Mutating a nanobody against a bacterial DUF86 protein

The target is a bacterial DUF86 domain-containing protein, or possibly one domain of it.

Target sequence: MSKNYTKQDSIILNLQRACEACIDLAMHIVAEQKFGLPQHSRDAFSLLEEHGVISSAVSKKMKAMVGFRNIAVHDYQQLNLGILQAIVEHHLDDFKQFTKAILDYAKKNS

Starting nanobody, numbered sequentially along the chain rather than by an antibody scheme: QVQLQESGGGLVQPGGSLRLSCAASGTDDIIELMGWYRQAPGKERELVASIFSDGPTFYAESVEGRFTISRDNVKNTLYLQMNSLKPEDTAMYYCRDEETRSWGQGTQVTVSS

Folding the sequences together gives this model.
């Protein structure tokens, strides 16, 4: 594969890794607490929301960021990557809100 | 459940303009990320533009500078202003809620001389 490693490739990879980490955390809690059997990542966020682990606002933001990740991965060659980076940086707090909610839940239930 | 209904398509000459609308119903909540996609005959559905509830937008390169995505968060309505239309823009245009991955039924845009 031609090495065209750039700042843009790092942005998309970081977005993917952040989303995957949050999905893995969501799936872990859902499985540990036996909340259900999610078929997709958004199902895991919905199950966490239904059981009060995360708020509706946090659930919606996480689903949106996973949607954005899918767009970026699928269409990045036809998009302005500087704009993609600005969006990722603007929404980093969404990932932090999710991890904080997970940590707060873990403290209360351990 | 969120329901999406597109409108505003039609037949237009090259260089013309159209404005598409997508009304979201079935929720009072703001949809955080919405987008427009299009599918030309014999082609796969492709992204046209997306917009976050707090304003950031992004566009496919093929439409950048010609199309403008916007939204009204009070009405939960998504818009696509299409200027300088080309025959290549002929497609069925779909609205999408990126949270639930729900699609509207589409509105046809035909650019023909």
């Amino acid at each position: 594969m031609s090495k065209n490693y750039t700042k843009q490739d790092s942005i998309i990879l970081n977005l993917q890794r952040a989303c995957e980490a949050c999905i893995d955390l969501a799936m872990h809690i859902v499985a540990e607490q036996k909340f259900g059997l999610p078929q997709h990542s958004r199902d895991a966020f919905s199950l966490l929301e239904e059981h009060g682990v995360i708020s509706s606002a946090v659930s919606k933001k996480m689903k949106a960021m996973v949607g954005f990740r899918n767009i970026a991965v699928h269409d990045y060659q036809q998009l302005n990557l500087g704009i993609l980076q600005a969006i990722v940086e603007h929404h980093l707090d969404d990932f932090k809100q999710f991890t904080k909610a997970i940590l707060d839940y873990a403290k209360k239930n351990s | 459940q969120v329901q999406l209904q597109e409108s505003g398509g039609g037949l237009v000459q090259p260089g013309g303009s159209l404005r598409l609308s997508c009304a979201a119903s079935g929720t009072d909540d703001i949809i955080e990320l919405m987008g427009w996609y299009r599918q030309a005959p014999g082609k796969e559905r492709e992204l046209v533009a997306s917009i976050f509830s707090d304003g950031p937008t992004f566009y496919a390169e093929s439409v950048e500078g010609r199309f403008t995505i916007s939204r009204d968060n009070v009405k939960n309505t998504l818009y696509l202003q299409m200027n300088s239309l080309k025959p290549e823009d002929t497609a069925m245009y779909y609205c999408r809620d990126e949270e639930t991955r729900s699609w509207g039924q589409g509105t046809q845009v035909t650019v023909s001389s």

All structures and outcomes here are computed, with each effect read from how a predicted interface scores, and none is confirmed by experiment.

Round 1. The double mutation D29N/T100Q scores far below the starting design, which remains the baseline. In that design, binder D29 in CDR1 lies against target K60, while binder T100 in CDR3 only grazes target R42. The variant cannot be placed on the target with confidence, so its new contacts are unknown. Removing a negative charge beside a lysine is a plausible cost, but the two mutations arrive together and neither can be blamed alone.

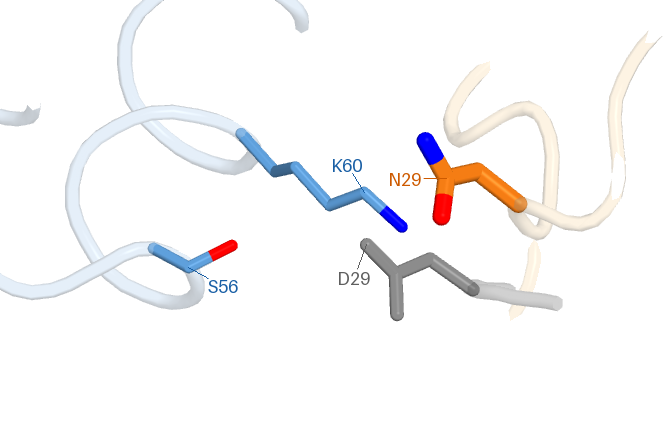
D29N is shown near target S56 and K60, with the old side chain in gray, the new one in orange and target residues in blue. In every panel, a dashed line is a polar contact in that particular model; only those that persist from model to model count as bonds in the text.

Round 2. I30E, in CDR1, is predicted to weaken binding relative to the baseline. Binder I30 makes only marginal contact with target K60, and the glutamate variant has no reliable bound structure. An acid near a lysine looks attractive on paper, and the contacts do not explain the loss. The isoleucine may help shape its own loop, and it stays.

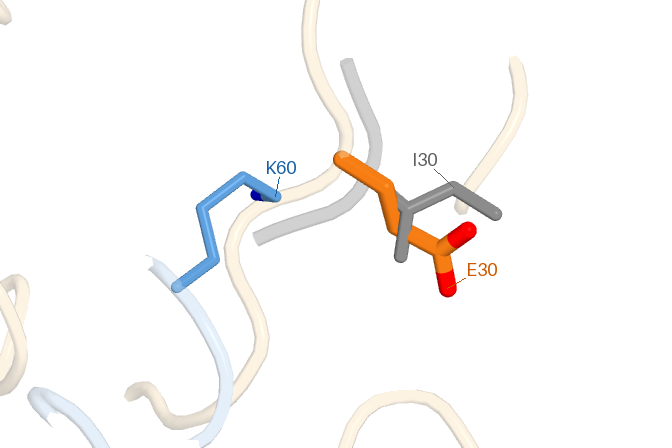
I30E is shown with target K60.

Round 3. F52Y is far inferior to the baseline by the score. Binder F52, in CDR2, nestles among target M65, F68, I87 and H91, a largely nonpolar patch on the helices. With tyrosine there, the prediction no longer settles on a binding mode. The only added group is a hydroxyl, which suggests that the site lacks either the room for it or a partner to repay the cost of stripping away its water.

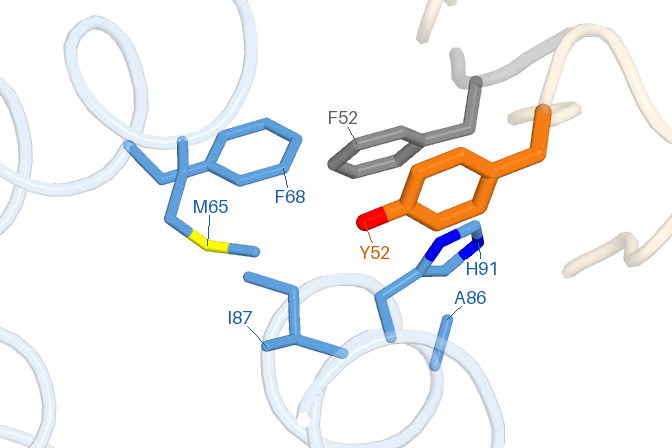
F52Y is shown among target M65, F68, A86, I87 and H91.

Round 4. E32H/D54T is predicted to be strongly deleterious, and the baseline stands. Binder E32 in CDR1 rests against target K60, and binder D54 in CDR2 forms a hydrogen bond with target H90. The variant gives up both carboxylates, putting a ring at one site and a branched alcohol at the other, and its placement becomes uncertain. Either change, or both, could be responsible.

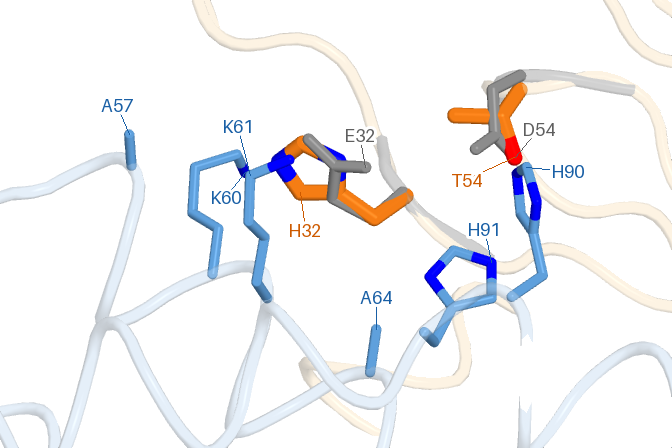
E32H/D54T is laid onto the baseline's pose near target K60, K61, H90 and H91.

Round 5. On its own, E32D scores far below the baseline. Aspartate keeps the charge of the binder glutamate that meets target K60 but is one methylene shorter, and no trustworthy complex emerges. Negative charge is therefore not sufficient here. A reasonable inference is that the position needs the reach and flexibility of the longer side chain to lie along the lysine.

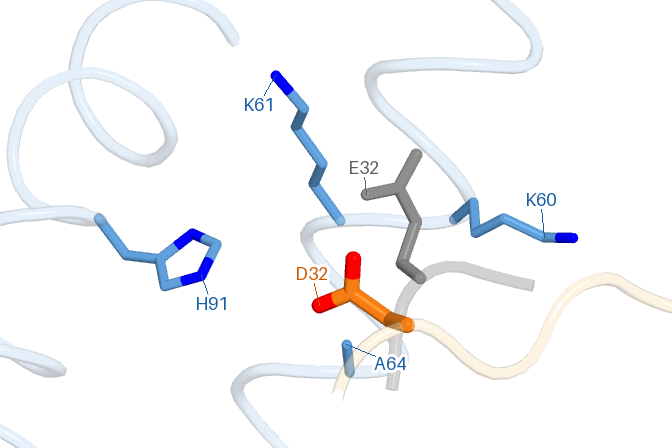
E32D is shown with target K60, K61, A64 and H91.

Round 6. L33W, in CDR1, is predicted to weaken binding sharply. Binder L33 makes a nonpolar contact with target F68, the same ring that binder F52 and F58 touch. Tryptophan offers more hydrophobic surface, yet the variant has no well-defined position on the target. The space around F68 is probably already filled, leaving too little room for a rigid indole.

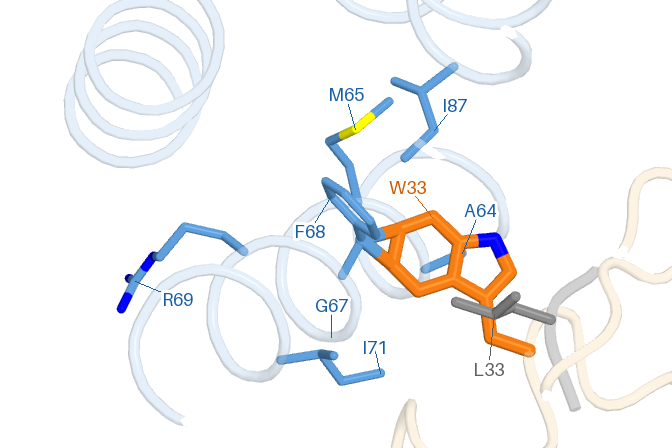
L33W is shown with surrounding target residues, including A64, M65, F68 and I71.

Round 7. The CDR2 pair F52H/Y59R is far inferior by the score. In the baseline, binder F52 occupies the patch formed by target M65, F68, I87 and H91, whereas binder Y59 just brushes target Q78 and L79. The variant's arrangement is too uncertain to read. Histidine, like tyrosine in round 3, brings polarity to a greasy site, so the same explanation could apply, although the new arginine may contribute as well.

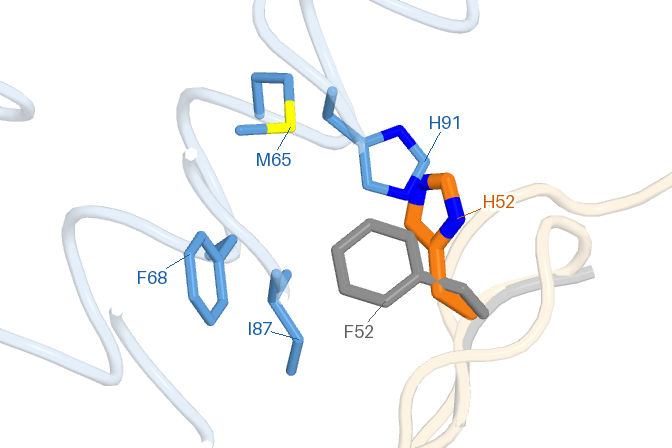
F52H is laid onto the baseline's pose among target M65, F68, I87 and H91.

Round 8. E98L, in CDR3, falls far below the baseline in score. Binder E98 leans on target I71, so leucine might seem the more natural neighbor, but the mutant yields no dependable complex. That contact does not account for the result. The glutamate may offer its methylenes to the isoleucine while its charged tip stays in water or supports the loop, a double role that leucine cannot play.

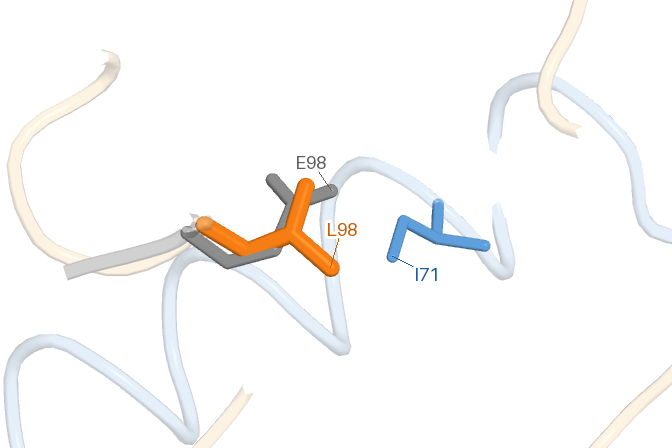
E98L is laid onto the baseline's pose beside target I71.

Round 9. For E32F/D54T, the predicted effect is strongly deleterious. As in round 4, the binder replaces both the glutamate beside target K60 and the aspartate bonded to target H90, and where it would sit is unclear. Trying a nonpolar ring in place of histidine at position 32 brings no rescue. Because both variants share D54T, they say little about whether a ring alone would be tolerated.

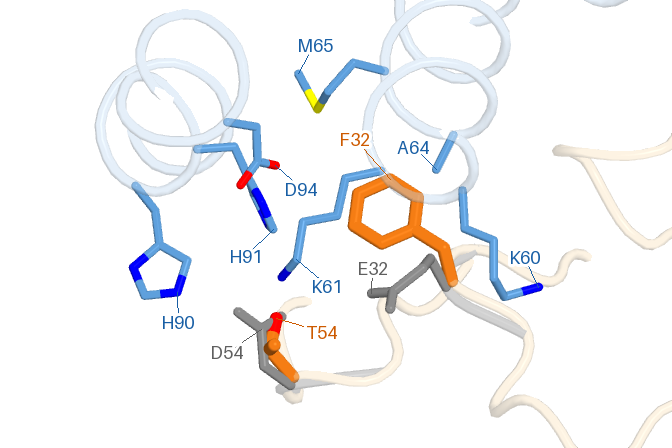
E32F/D54T is laid onto the baseline's pose near target K60, K61, A64, H90 and H91.

Round 10. D54E is predicted to weaken binding greatly. The carboxylate that lets binder D54 hydrogen bond to target H90 is retained, but it now sits one methylene farther from the backbone, and the complex is no longer predicted with confidence. Hydrogen bonds are sensitive to distance and angle, so the extra length plausibly spoils the fit.

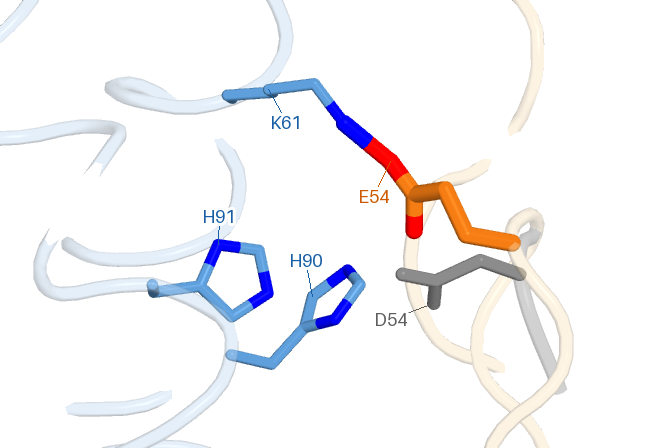
D54E is shown with target K61, H90 and H91.

Round 11. D54N also scores far below the baseline. Asparagine nearly matches the size of the binder's aspartate and can still form hydrogen bonds, but it is neutral, and no reliable structure shows it engaging target H90. This complements round 10, where charge is kept and length changed. Together they suggest that the position needs both a short side chain and a carboxylate.

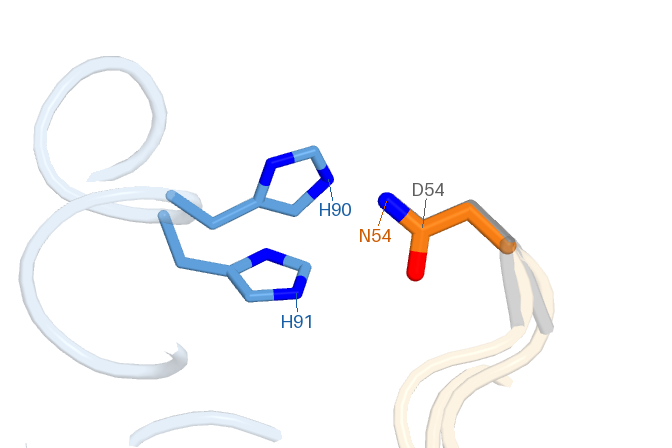
D54N is laid onto the baseline's pose beside target H90 and H91.

Round 12. With D54W, the design is far inferior by the score, so the starting sequence is still the baseline. A bulky indole replaces the small binder acid that bonds to target H90, and the binding mode is left unresolved. Tryptophan can stack with histidine, but there is no sign that this compensates. It has neither the size nor the charge that this position appears to need.

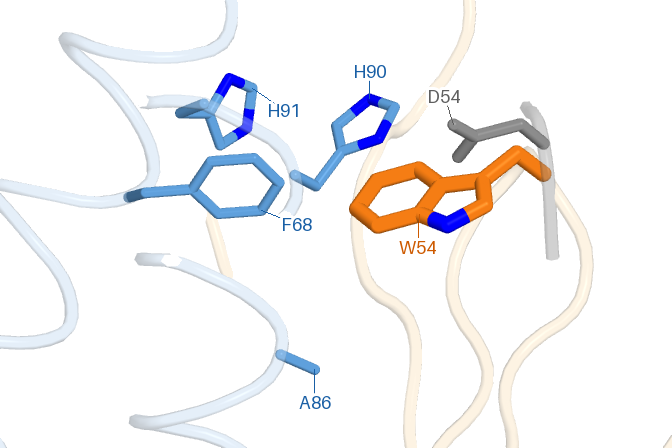
D54W is shown with target F68, A86, H90 and H91.

Round 13. R101E, in CDR3, is predicted to strengthen binding. Binder R101 holds a positive charge close to target R42, which is also positive. The glutamate instead settles against R42 and forms a salt bridge with it. Replacing a repulsion with an attraction is the likely source of the gain, and with only one mutation the attribution to this position is clean. R101E is carried forward as the new baseline.

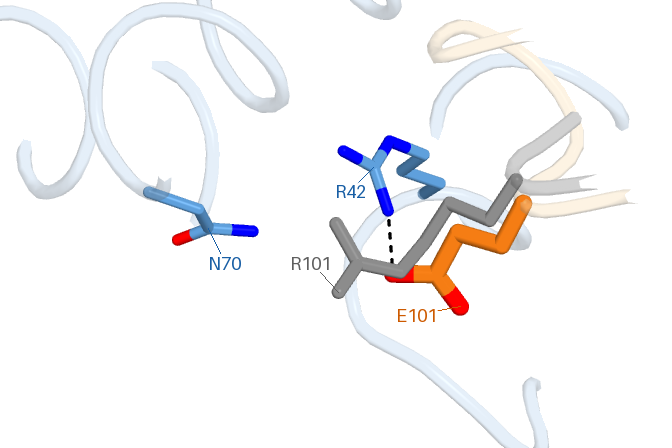
R101E is shown with target R42 and N70.

Round 14. F58Y, in CDR2, scores far below the new baseline and is dropped. Binder F58 spans a hydrophobic surface made of target F68, I71 and I87 on the helices and L79 in a loop. Tyrosine keeps only the contact with L79. Elsewhere, binder framework residue L47 gains contact with target I71, and binder E32 loses contact with target A64. The hydroxyl seems to force the ring out of its nonpolar seat and shift the interface, echoing the cost of tyrosine at position 52.

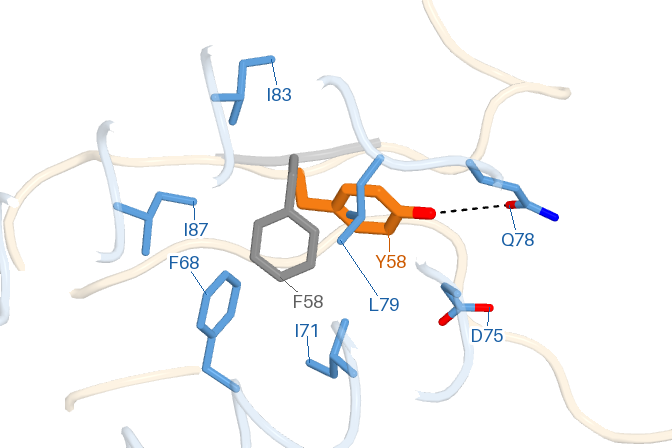
F58Y is shown with nearby target residues, including F68, I71, L79 and I87.

Round 15. E32Q/T57A is predicted to be beneficial, and both mutations join R101E in the baseline. Before the change, binder E32 touches target K60, K61 and A64, while glutamine retains K60 and K61. In CDR2, binder position 57 only skims target I83 as either threonine or alanine. These contacts do not explain the gain, and neither mutation can take the credit alone. Still, glutamine preserves glutamate's length without its charge, the reverse of E32D, which supports the idea that reach matters more than charge at position 32.

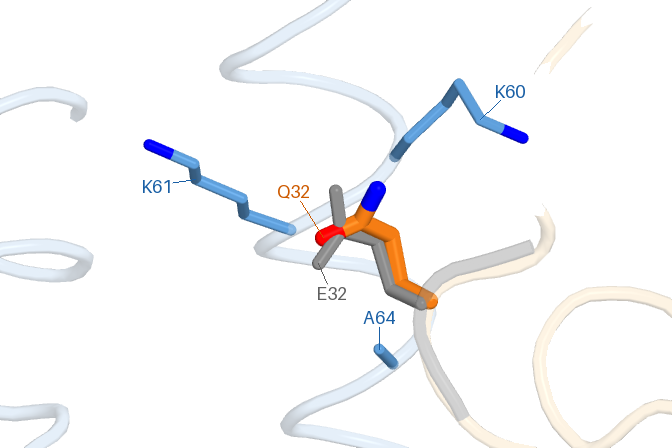
E32Q is shown with target K60, K61 and A64.

Round 16. S50F, in CDR2, is inferior to the baseline by the score and is not kept. Binder S50 hardly reaches target I71, whereas phenylalanine contacts target F68, I71, L79 and I87, the very surface that binder F58 covers. F58 gives up F68 and I71 and picks up target Q78 and I83, and binder P56 loses target I87. Binder E101 gains a hydrogen bond to target N70. The new ring appears to compete with its neighbors for an occupied site, so its own contacts bring no net benefit.

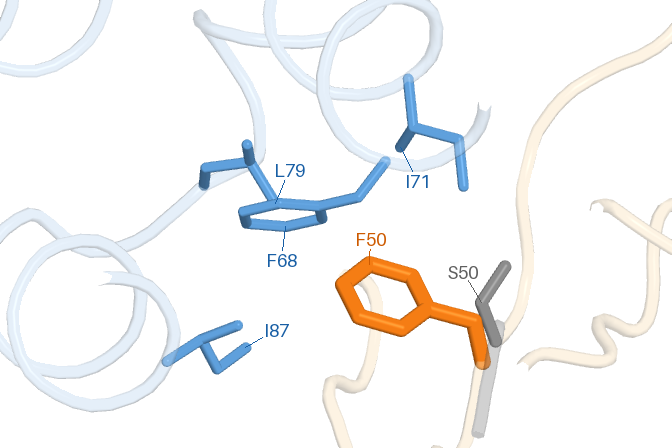
S50F is shown with target F68, I71, L79 and I87.

The best design overall is E32Q/T57A/R101E. It scores far above the starting nanobody, and its interface is predicted with moderate confidence.

Final sequence: QVQLQESGGGLVQPGGSLRLSCAASGTDDIIQLMGWYRQAPGKERELVASIFSDGPAFYAESVEGRFTISRDNVKNTLYLQMNSLKPEDTAMYYCRDEETESWGQGTQVTVSS

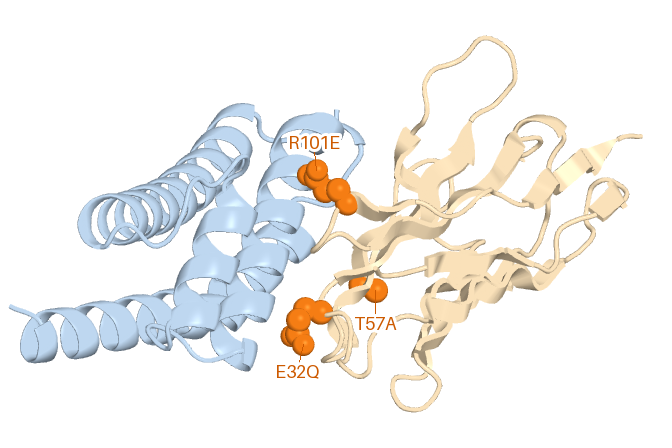
The final complex is shown with the target in pale blue, the binder in pale orange and the side chains that differ from the start as orange spheres.

For this target, the predictions favor a closely fitted nonpolar center. Binder L33, F52, P56 and F58 cover the surface around target F68 and I87, with phenylalanine preferred at both 52 and 58 and a small residue at 50. Around that center they favor well-matched polar groups on the binder: aspartate at 54 for target H90, a long, flexible side chain such as glutamine at 32 beside target K60 and K61, and glutamate at 101 opposite target R42. Binder I30 and E98 are best retained, for less evident reasons, as is D29, though it is changed only as part of a pair. Binder E99 forms a salt bridge with target K60, and framework E61 makes a backbone hydrogen bond with target Q78, but neither is tested by mutation.

The predictions argue against hydroxyls on the central phenylalanines, large rings at binder positions 33 and 50, a shortened side chain at 32, any of the tested replacements for D54, and a positive charge facing target R42.